# Side-chain edits in a minibinder against a bacterial family 1 glycosyl transferase

The starting design is a 70-residue minibinder that rests mainly one strand and one helix against a bacterial family 1 glycosyl transferase.

Target sequence, possibly a single domain: MKKIALIGNYPPRKCGIATFTHDLNEGLKAAGVLMVVIAINDGIARYDYPDDVGLQIEQNEIASYINAAYYLNTNEFDAIILQHEFGIFGGPDGQHVIQLLRRLRIPVITTFHTILDDPSDSTAKKFF

Starting binder sequence: RIYILIHIPDDDDDEDDAIAVIADSDDDSGVDYSEFSERSLRIIVIKLKSSSSSASLIAFIARIVLKLLD

The binder's first strand pairs with a target strand, with backbone hydrogen bonds from binder Y3, L5 and H7 to target F112, T110 and V108, respectively. Its second helix, from L57 to L69, covers a largely hydrophobic surface that includes target F20, L24, L28, I81 and I109. Its third strand meets target F128.

All structures and binding outcomes here are computed, and none is measured. Each variant is built on the baseline, the best design up to that point, and compared with it.

## 1. Positions 7 and 65

The first variant combines H to R at position 7 with V to T at position 65, and predicted binding improves. Binder R7 keeps the backbone hydrogen bond to target V108. In the helix, the more polar T65 stays against target I81 but leaves I109, and binder I8 loses target P107. These contacts do not explain the gain, and neither edit can be credited alone. Both enter the baseline.

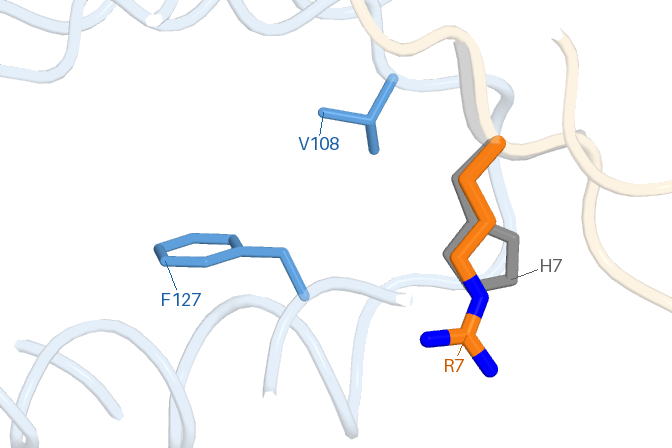
H to R at position 7, with the old side chain in gray, the new one in orange, and target V108 and F127 in blue. The close-ups each come from a single predicted structure, whose polar contacts are dashed; the text goes by what most predictions agree on, which may be fewer bonds.

## 2. Position 64

Modelled binding under I to F at position 64 is impaired. Binder I64, in the helix, only grazes target I109, and F64 finds no lasting contact. The pose shifts, and binder T65 now meets target I109. The ring may disturb the seating of the helix while adding no packing of its own.

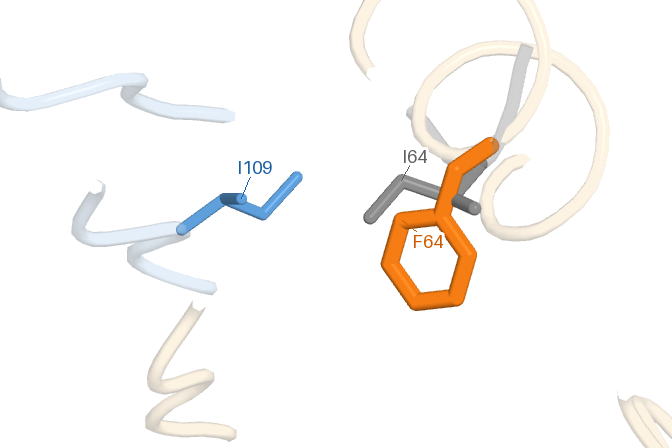
I to F at position 64, beside target I109.

## 3. Position 69

The binder with L to D at position 69 is predicted to fall far short of the baseline. Near the helix end, binder L69 makes a backbone hydrogen bond to target K2 and nestles among target K2, I4, D78 and A79. D69 loses all of this. A carboxylate probably suits neither the nonpolar contacts nor the like charge of target D78.

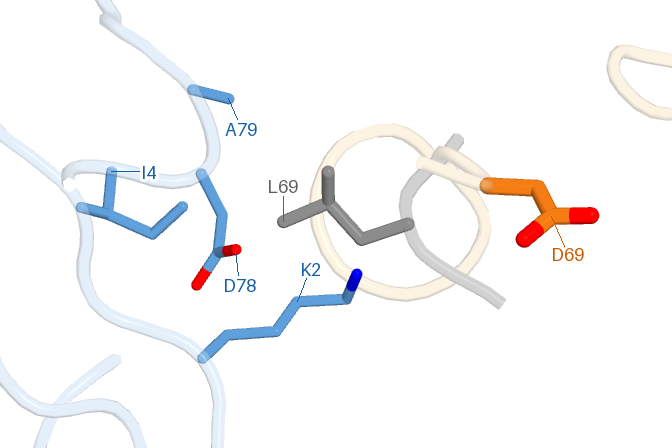
L to D at position 69, with target K2, I4, D78 and A79.

## 4. Position 69

For the variant with L to I at position 69, computed binding is about the same. Binder I69 retains the hydrogen bond and the packing against target K2, I4 and D78, giving up only A79. Set beside aspartate, this suggests that hydrophobic bulk matters here more than exact shape. The baseline keeps L69.

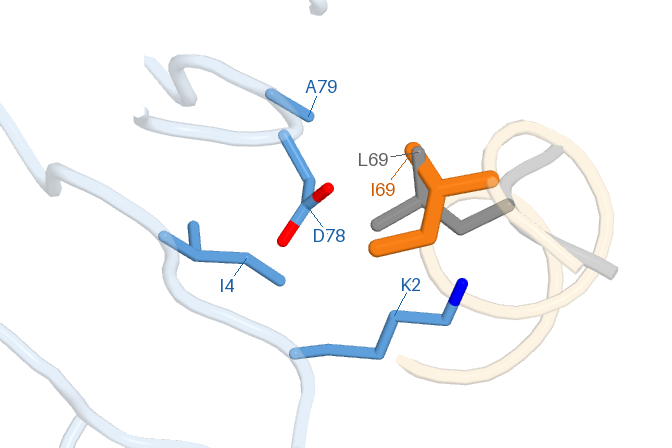
L to I at position 69, with target K2, I4, D78 and A79.

## 5. Position 57

With L to F at position 57, predicted binding worsens sharply. Binder L57 lies in the helix against target F20, whereas the variant cannot be placed reliably on the target. The larger ring may not fit, but there are no dependable new contacts to confirm this.

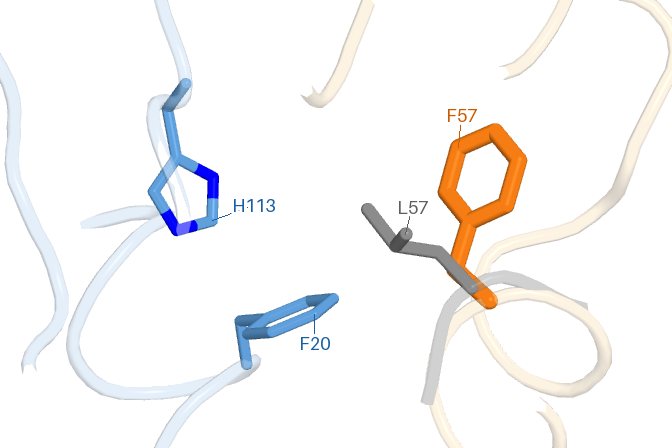
L to F at position 57, near target F20 and H113.

## 6. Position 38

Expected binding under E to Y at position 38 is greatly improved. Binder E38, in the second strand, has no stable partner, while Y38 packs against target F128. Binder R7 also gains contact with target V108 and F128 and a hydrogen bond to the backbone of target L104, although binder V45 leaves that phenylalanine. An aromatic ring plausibly shelters target F128 better than a charged group does. Y38 is carried forward.

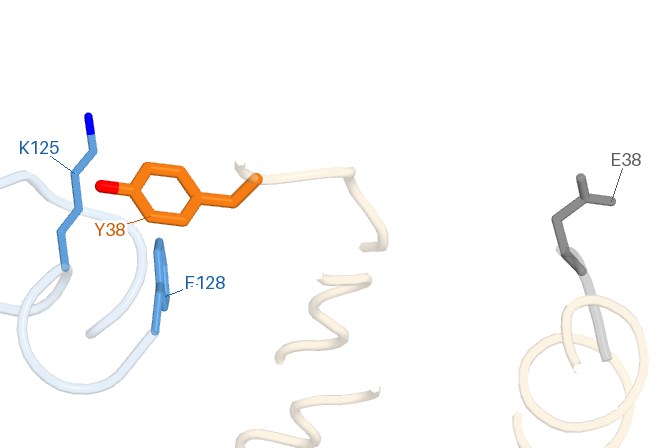
E to Y at position 38, with target K125 and F128 and the old binder laid onto the new pose.

## 7. Position 6

The binder with I to V at position 6 roughly matches the baseline in predicted binding. Both residues pack from the first strand against target I109, and binder L68 picks up target P107. Valine keeps the beta-branched shape that suits a strand, so the extra carbon appears dispensable. I6 stays in the baseline.

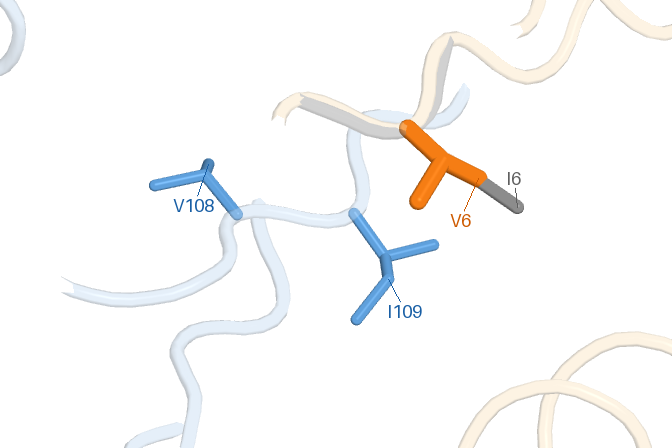
I to V at position 6, beside target V108 and I109.

## 8. Positions 66 and 68

For the variant with L to Y at position 66 and L to M at position 68, the modelled interface binds worse. Binder Y66 trades target L28 for V33 in a loop, while binder M68 keeps target I109 and adds P107. Losing the leucine pairing between helices may outweigh the new contacts, though the two edits are not separated.

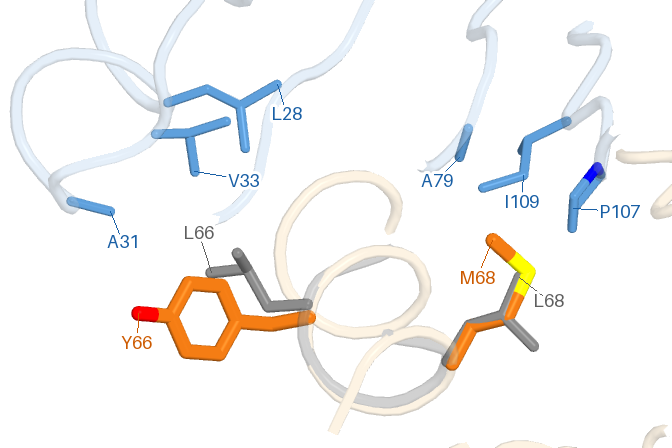
L to Y at position 66 and L to M at position 68, with target residues including L28, V33, P107 and I109.

## 9. Positions 2 and 47

When I to P at position 2 accompanies K to R at position 47, predicted binding improves. Binder position 2, in a loop, only brushes the region around target H113 with either residue. In the third strand, the salt bridge from K47 to target D118 gives way to R47 packing against target P119, and binder S54 gains target F20. A stiffer loop or the broader arginine surface could help, but the credit cannot be divided. Both edits are adopted.

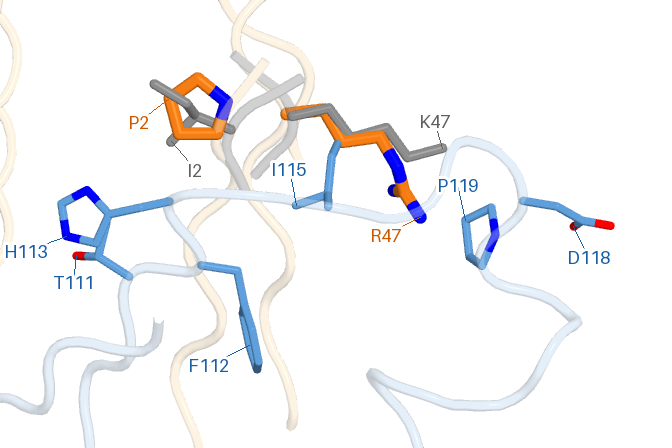
I to P at position 2 and K to R at position 47, with target residues including F112, H113, D118 and P119.

## 10. Positions 5 and 6

Computed binding under L to I at position 5 and I to V at position 6 is severely impaired. Like L5, binder I5 bonds to the backbone of target T110 and touches target F112 and F128, and binder V6 still meets target I109. The contacts therefore leave the loss unexplained. Since V6 alone is tolerated on an earlier baseline, suspicion falls on position 5, where branching nearer the backbone may fit poorly against the rings.

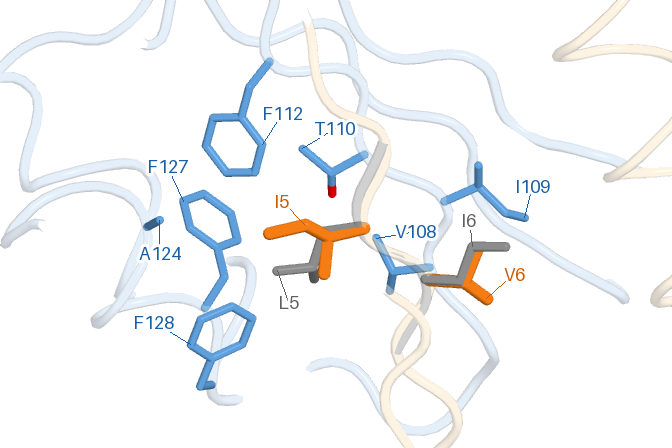
L to I at position 5 and I to V at position 6, with target residues including I109, T110, F112 and F128.

## 11. Positions 1 and 68

The binder with R to L at position 1 and L to V at position 68 is predicted to be about level with the baseline. Its first residue skims target I115 either way. Binder V68 touches target P107 in place of I109, and binder P2 settles against target H113. Both edited positions seem tolerant, and neither edit is kept.

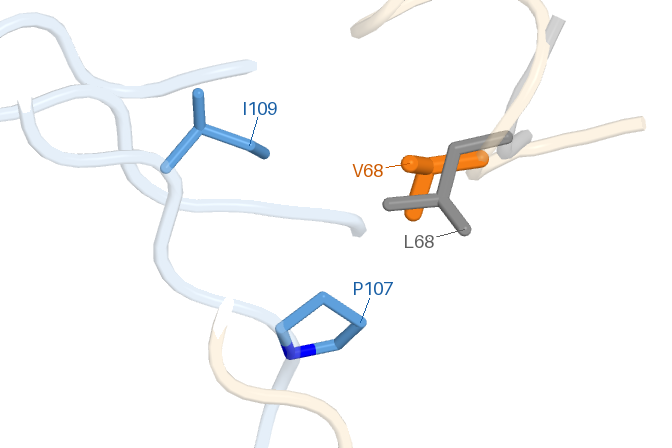
L to V at position 68, beside target P107 and I109.

## 12. Position 36

For the variant with F to L at position 36, the interface is expected to bind far worse. Binder F36 reaches target F128 from the second strand, but L36 holds no steady contact. Binder R7 also loses its hydrogen bond to target L104 and its packing against target V108 and F128. The ring appears to support a whole cluster, for which the return of binder V45 to target F128 does not compensate.

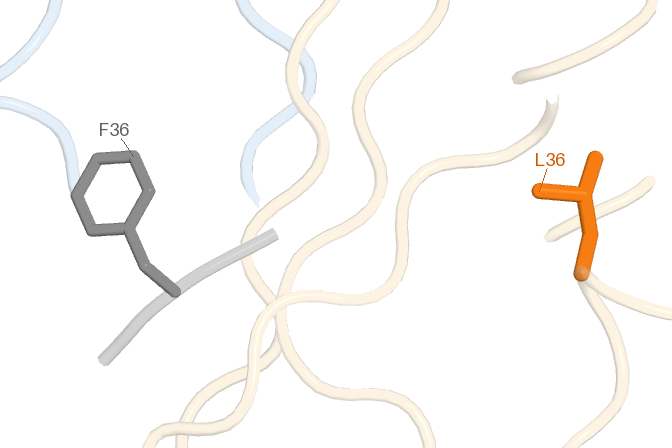
F to L at position 36, with the old binder laid onto the new pose and no target residue near enough to draw.

## 13. Positions 47 and 58

With R to P at position 47 and I to V at position 58, modelled binding worsens. Binder P47 loses the contact with target P119, while binder V58 still meets target F20, D23 and L24. Proline may disrupt the third strand, or valine may fill its site less snugly; either could account for the decline.

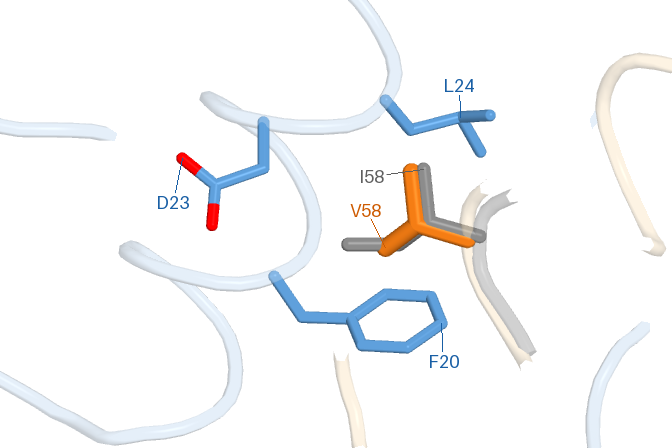
I to V at position 58, with target F20, D23 and L24.

## 14. Positions 5 and 69

Predicted binding under L to S at position 5 and L to D at position 69 is greatly impaired, and no trustworthy pose emerges. Polar groups replace both the leucine against target F112 and F128 and the one against target I4 and A79. D69 is already very damaging alone, so the share due to S5 is unknown.

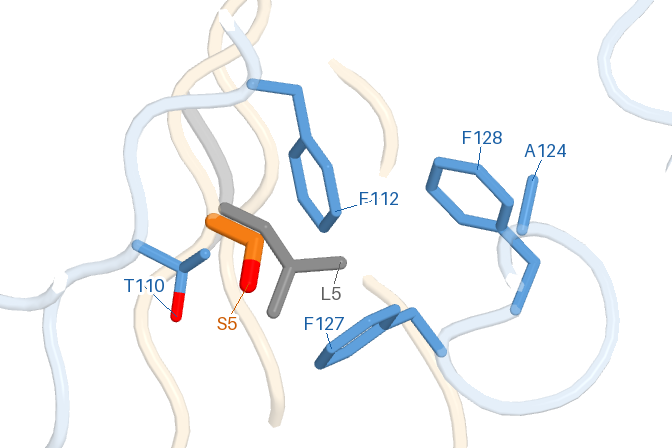
L to S at position 5, with target T110, F112, A124, F127 and F128.

## 15. Positions 61 and 69

The binder with I to V at position 61 and L to A at position 69 is computed to underperform the baseline by a wide margin. Binder V61 keeps target L24 but loses F20 and T111. Binder A69 touches only target K2, without the hydrogen bond, and binder R7 and F36 also shed contacts. Shortening both side chains probably leaves the helix face underpacked.

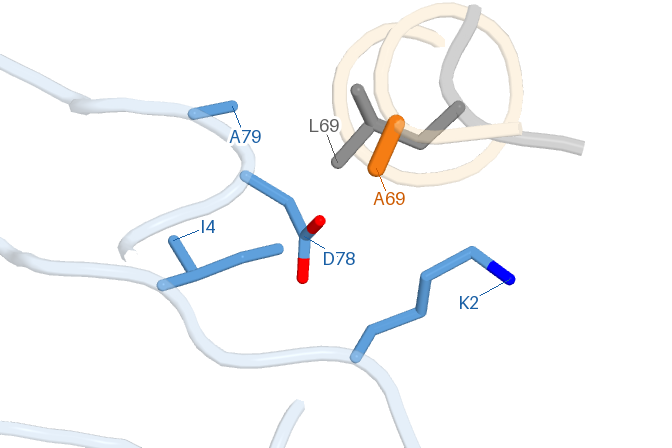
L to A at position 69, with target K2, I4, D78 and A79.

## 16. Position 62

For the variant with A to V at position 62, the predicted interface binds worse. Binder V62 contacts target L28 as alanine does, but binder L66 no longer reaches that residue. A small side chain here may let the binder and target helices approach closely, whereas valine may prop them apart.

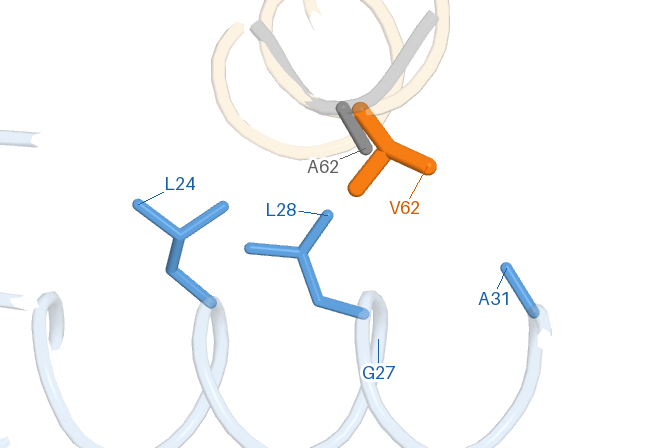
A to V at position 62, with target L24, G27, L28 and A31.

## 17. Positions 6 and 38

When I to V at position 6 joins Y to W at position 38, expected binding drops steeply. Binder V6 stays on target I109, but W38 loses the hold that Y38 has on target F128, and binder F36 comes away too. Given the earlier tolerance of V6, tryptophan is the likelier cause, perhaps because it is too bulky for the cluster.

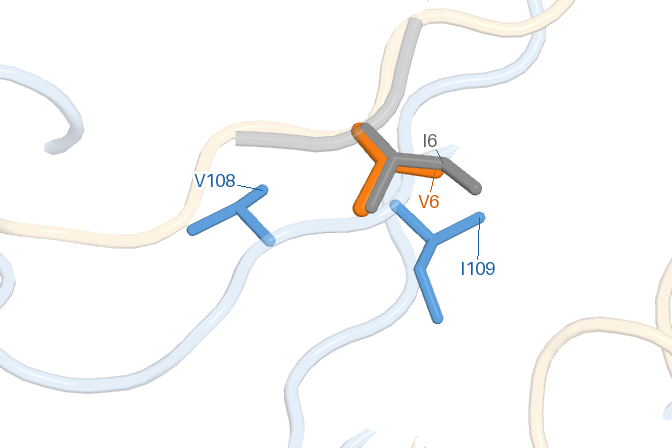
I to V at position 6, with target V108 and I109.

## 18. Positions 3 and 38

Modelled binding under Y to T at position 3 and Y to F at position 38 is heavily impaired, and the binder adopts a different pose. Binder Y3 bonds to the backbone of target F112 and packs against target F112 and I115, while binder Y38 meets target F128. Neither replacement keeps a stable contact. The missing ring at position 3, the missing hydroxyl at position 38, or both may be responsible.

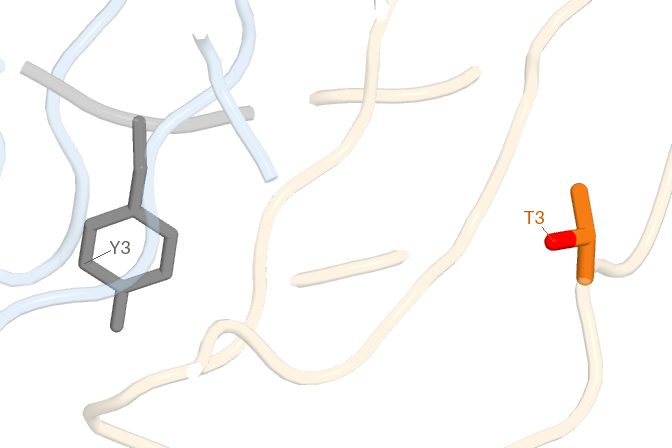
Y to T at position 3, with the old binder laid onto the new pose and no target residue near enough to draw.

## 19. Positions 5 and 62

The binder with L to D at position 5 and A to P at position 62 is predicted to trail far behind the baseline, and its placement is uncertain. Aspartate puts a charge where leucine meets target F112 and F128, and proline is liable to distort the helix where it faces target L28. Either could undo the interface.

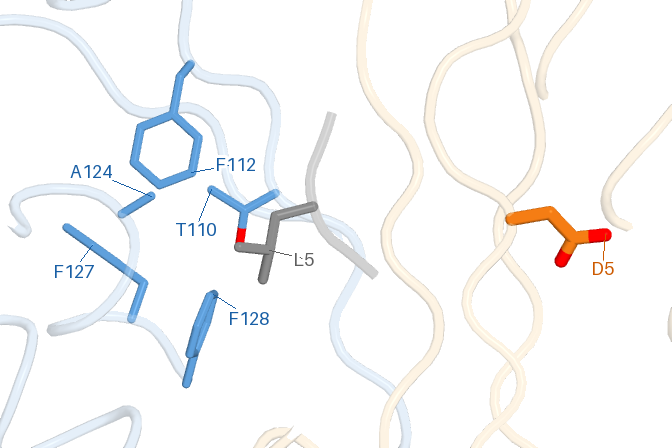
L to D at position 5, with the variant laid onto the earlier pose beside target T110, F112, A124, F127 and F128.

## The best design and what the target favors

The best design is variant 9, which is predicted to bind far better than the start, with a confidently modelled interface. It differs from the start at binder P2, R7, Y38, R47 and T65.

Final binder sequence: RPYILIRIPDDDDDEDDAIAVIADSDDDSGVDYSEFSYRSLRIIVIRLKSSSSSASLIAFIARITLKLLD

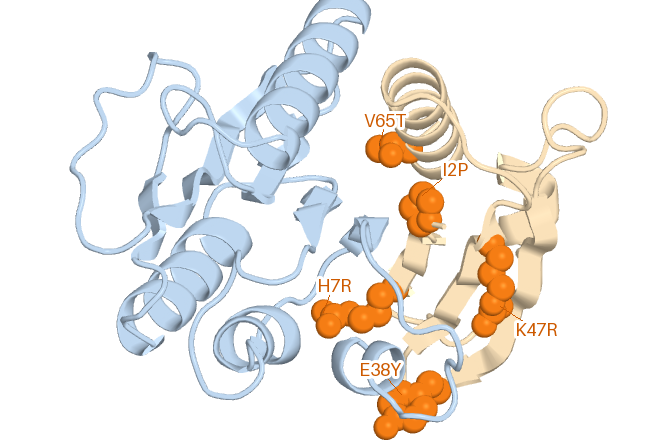
The whole final complex, with the target in pale blue, the binder in pale orange and the side chains that differ from the start as orange spheres.

The predictions favor a binder strand paired with target V108, T110 and F112, carrying tyrosine at position 3, leucine at 5 and arginine at 7. They also favor enclosing target F128 with binder L5, R7, F36, Y38 and I43. The clearest single-edit evidence there supports phenylalanine at 36 and tyrosine at 38.

Along the binder helix, they favor aliphatic L57, I58 and I61 over target F20 and L24, a small A62 with L66 at target L28, and leucine or isoleucine at position 69. Binder positions 1, 6 and 68 appear to allow some variation.

The predictions disfavor extra bulk at binder positions 57, 62 and 64, loss of the ring at 36, and aspartate at 69. On the less direct evidence of paired edits, they also discourage replacing L5, placing tryptophan at 38, shortening the helix's hydrophobic side chains, and putting proline within a contacting strand or helix.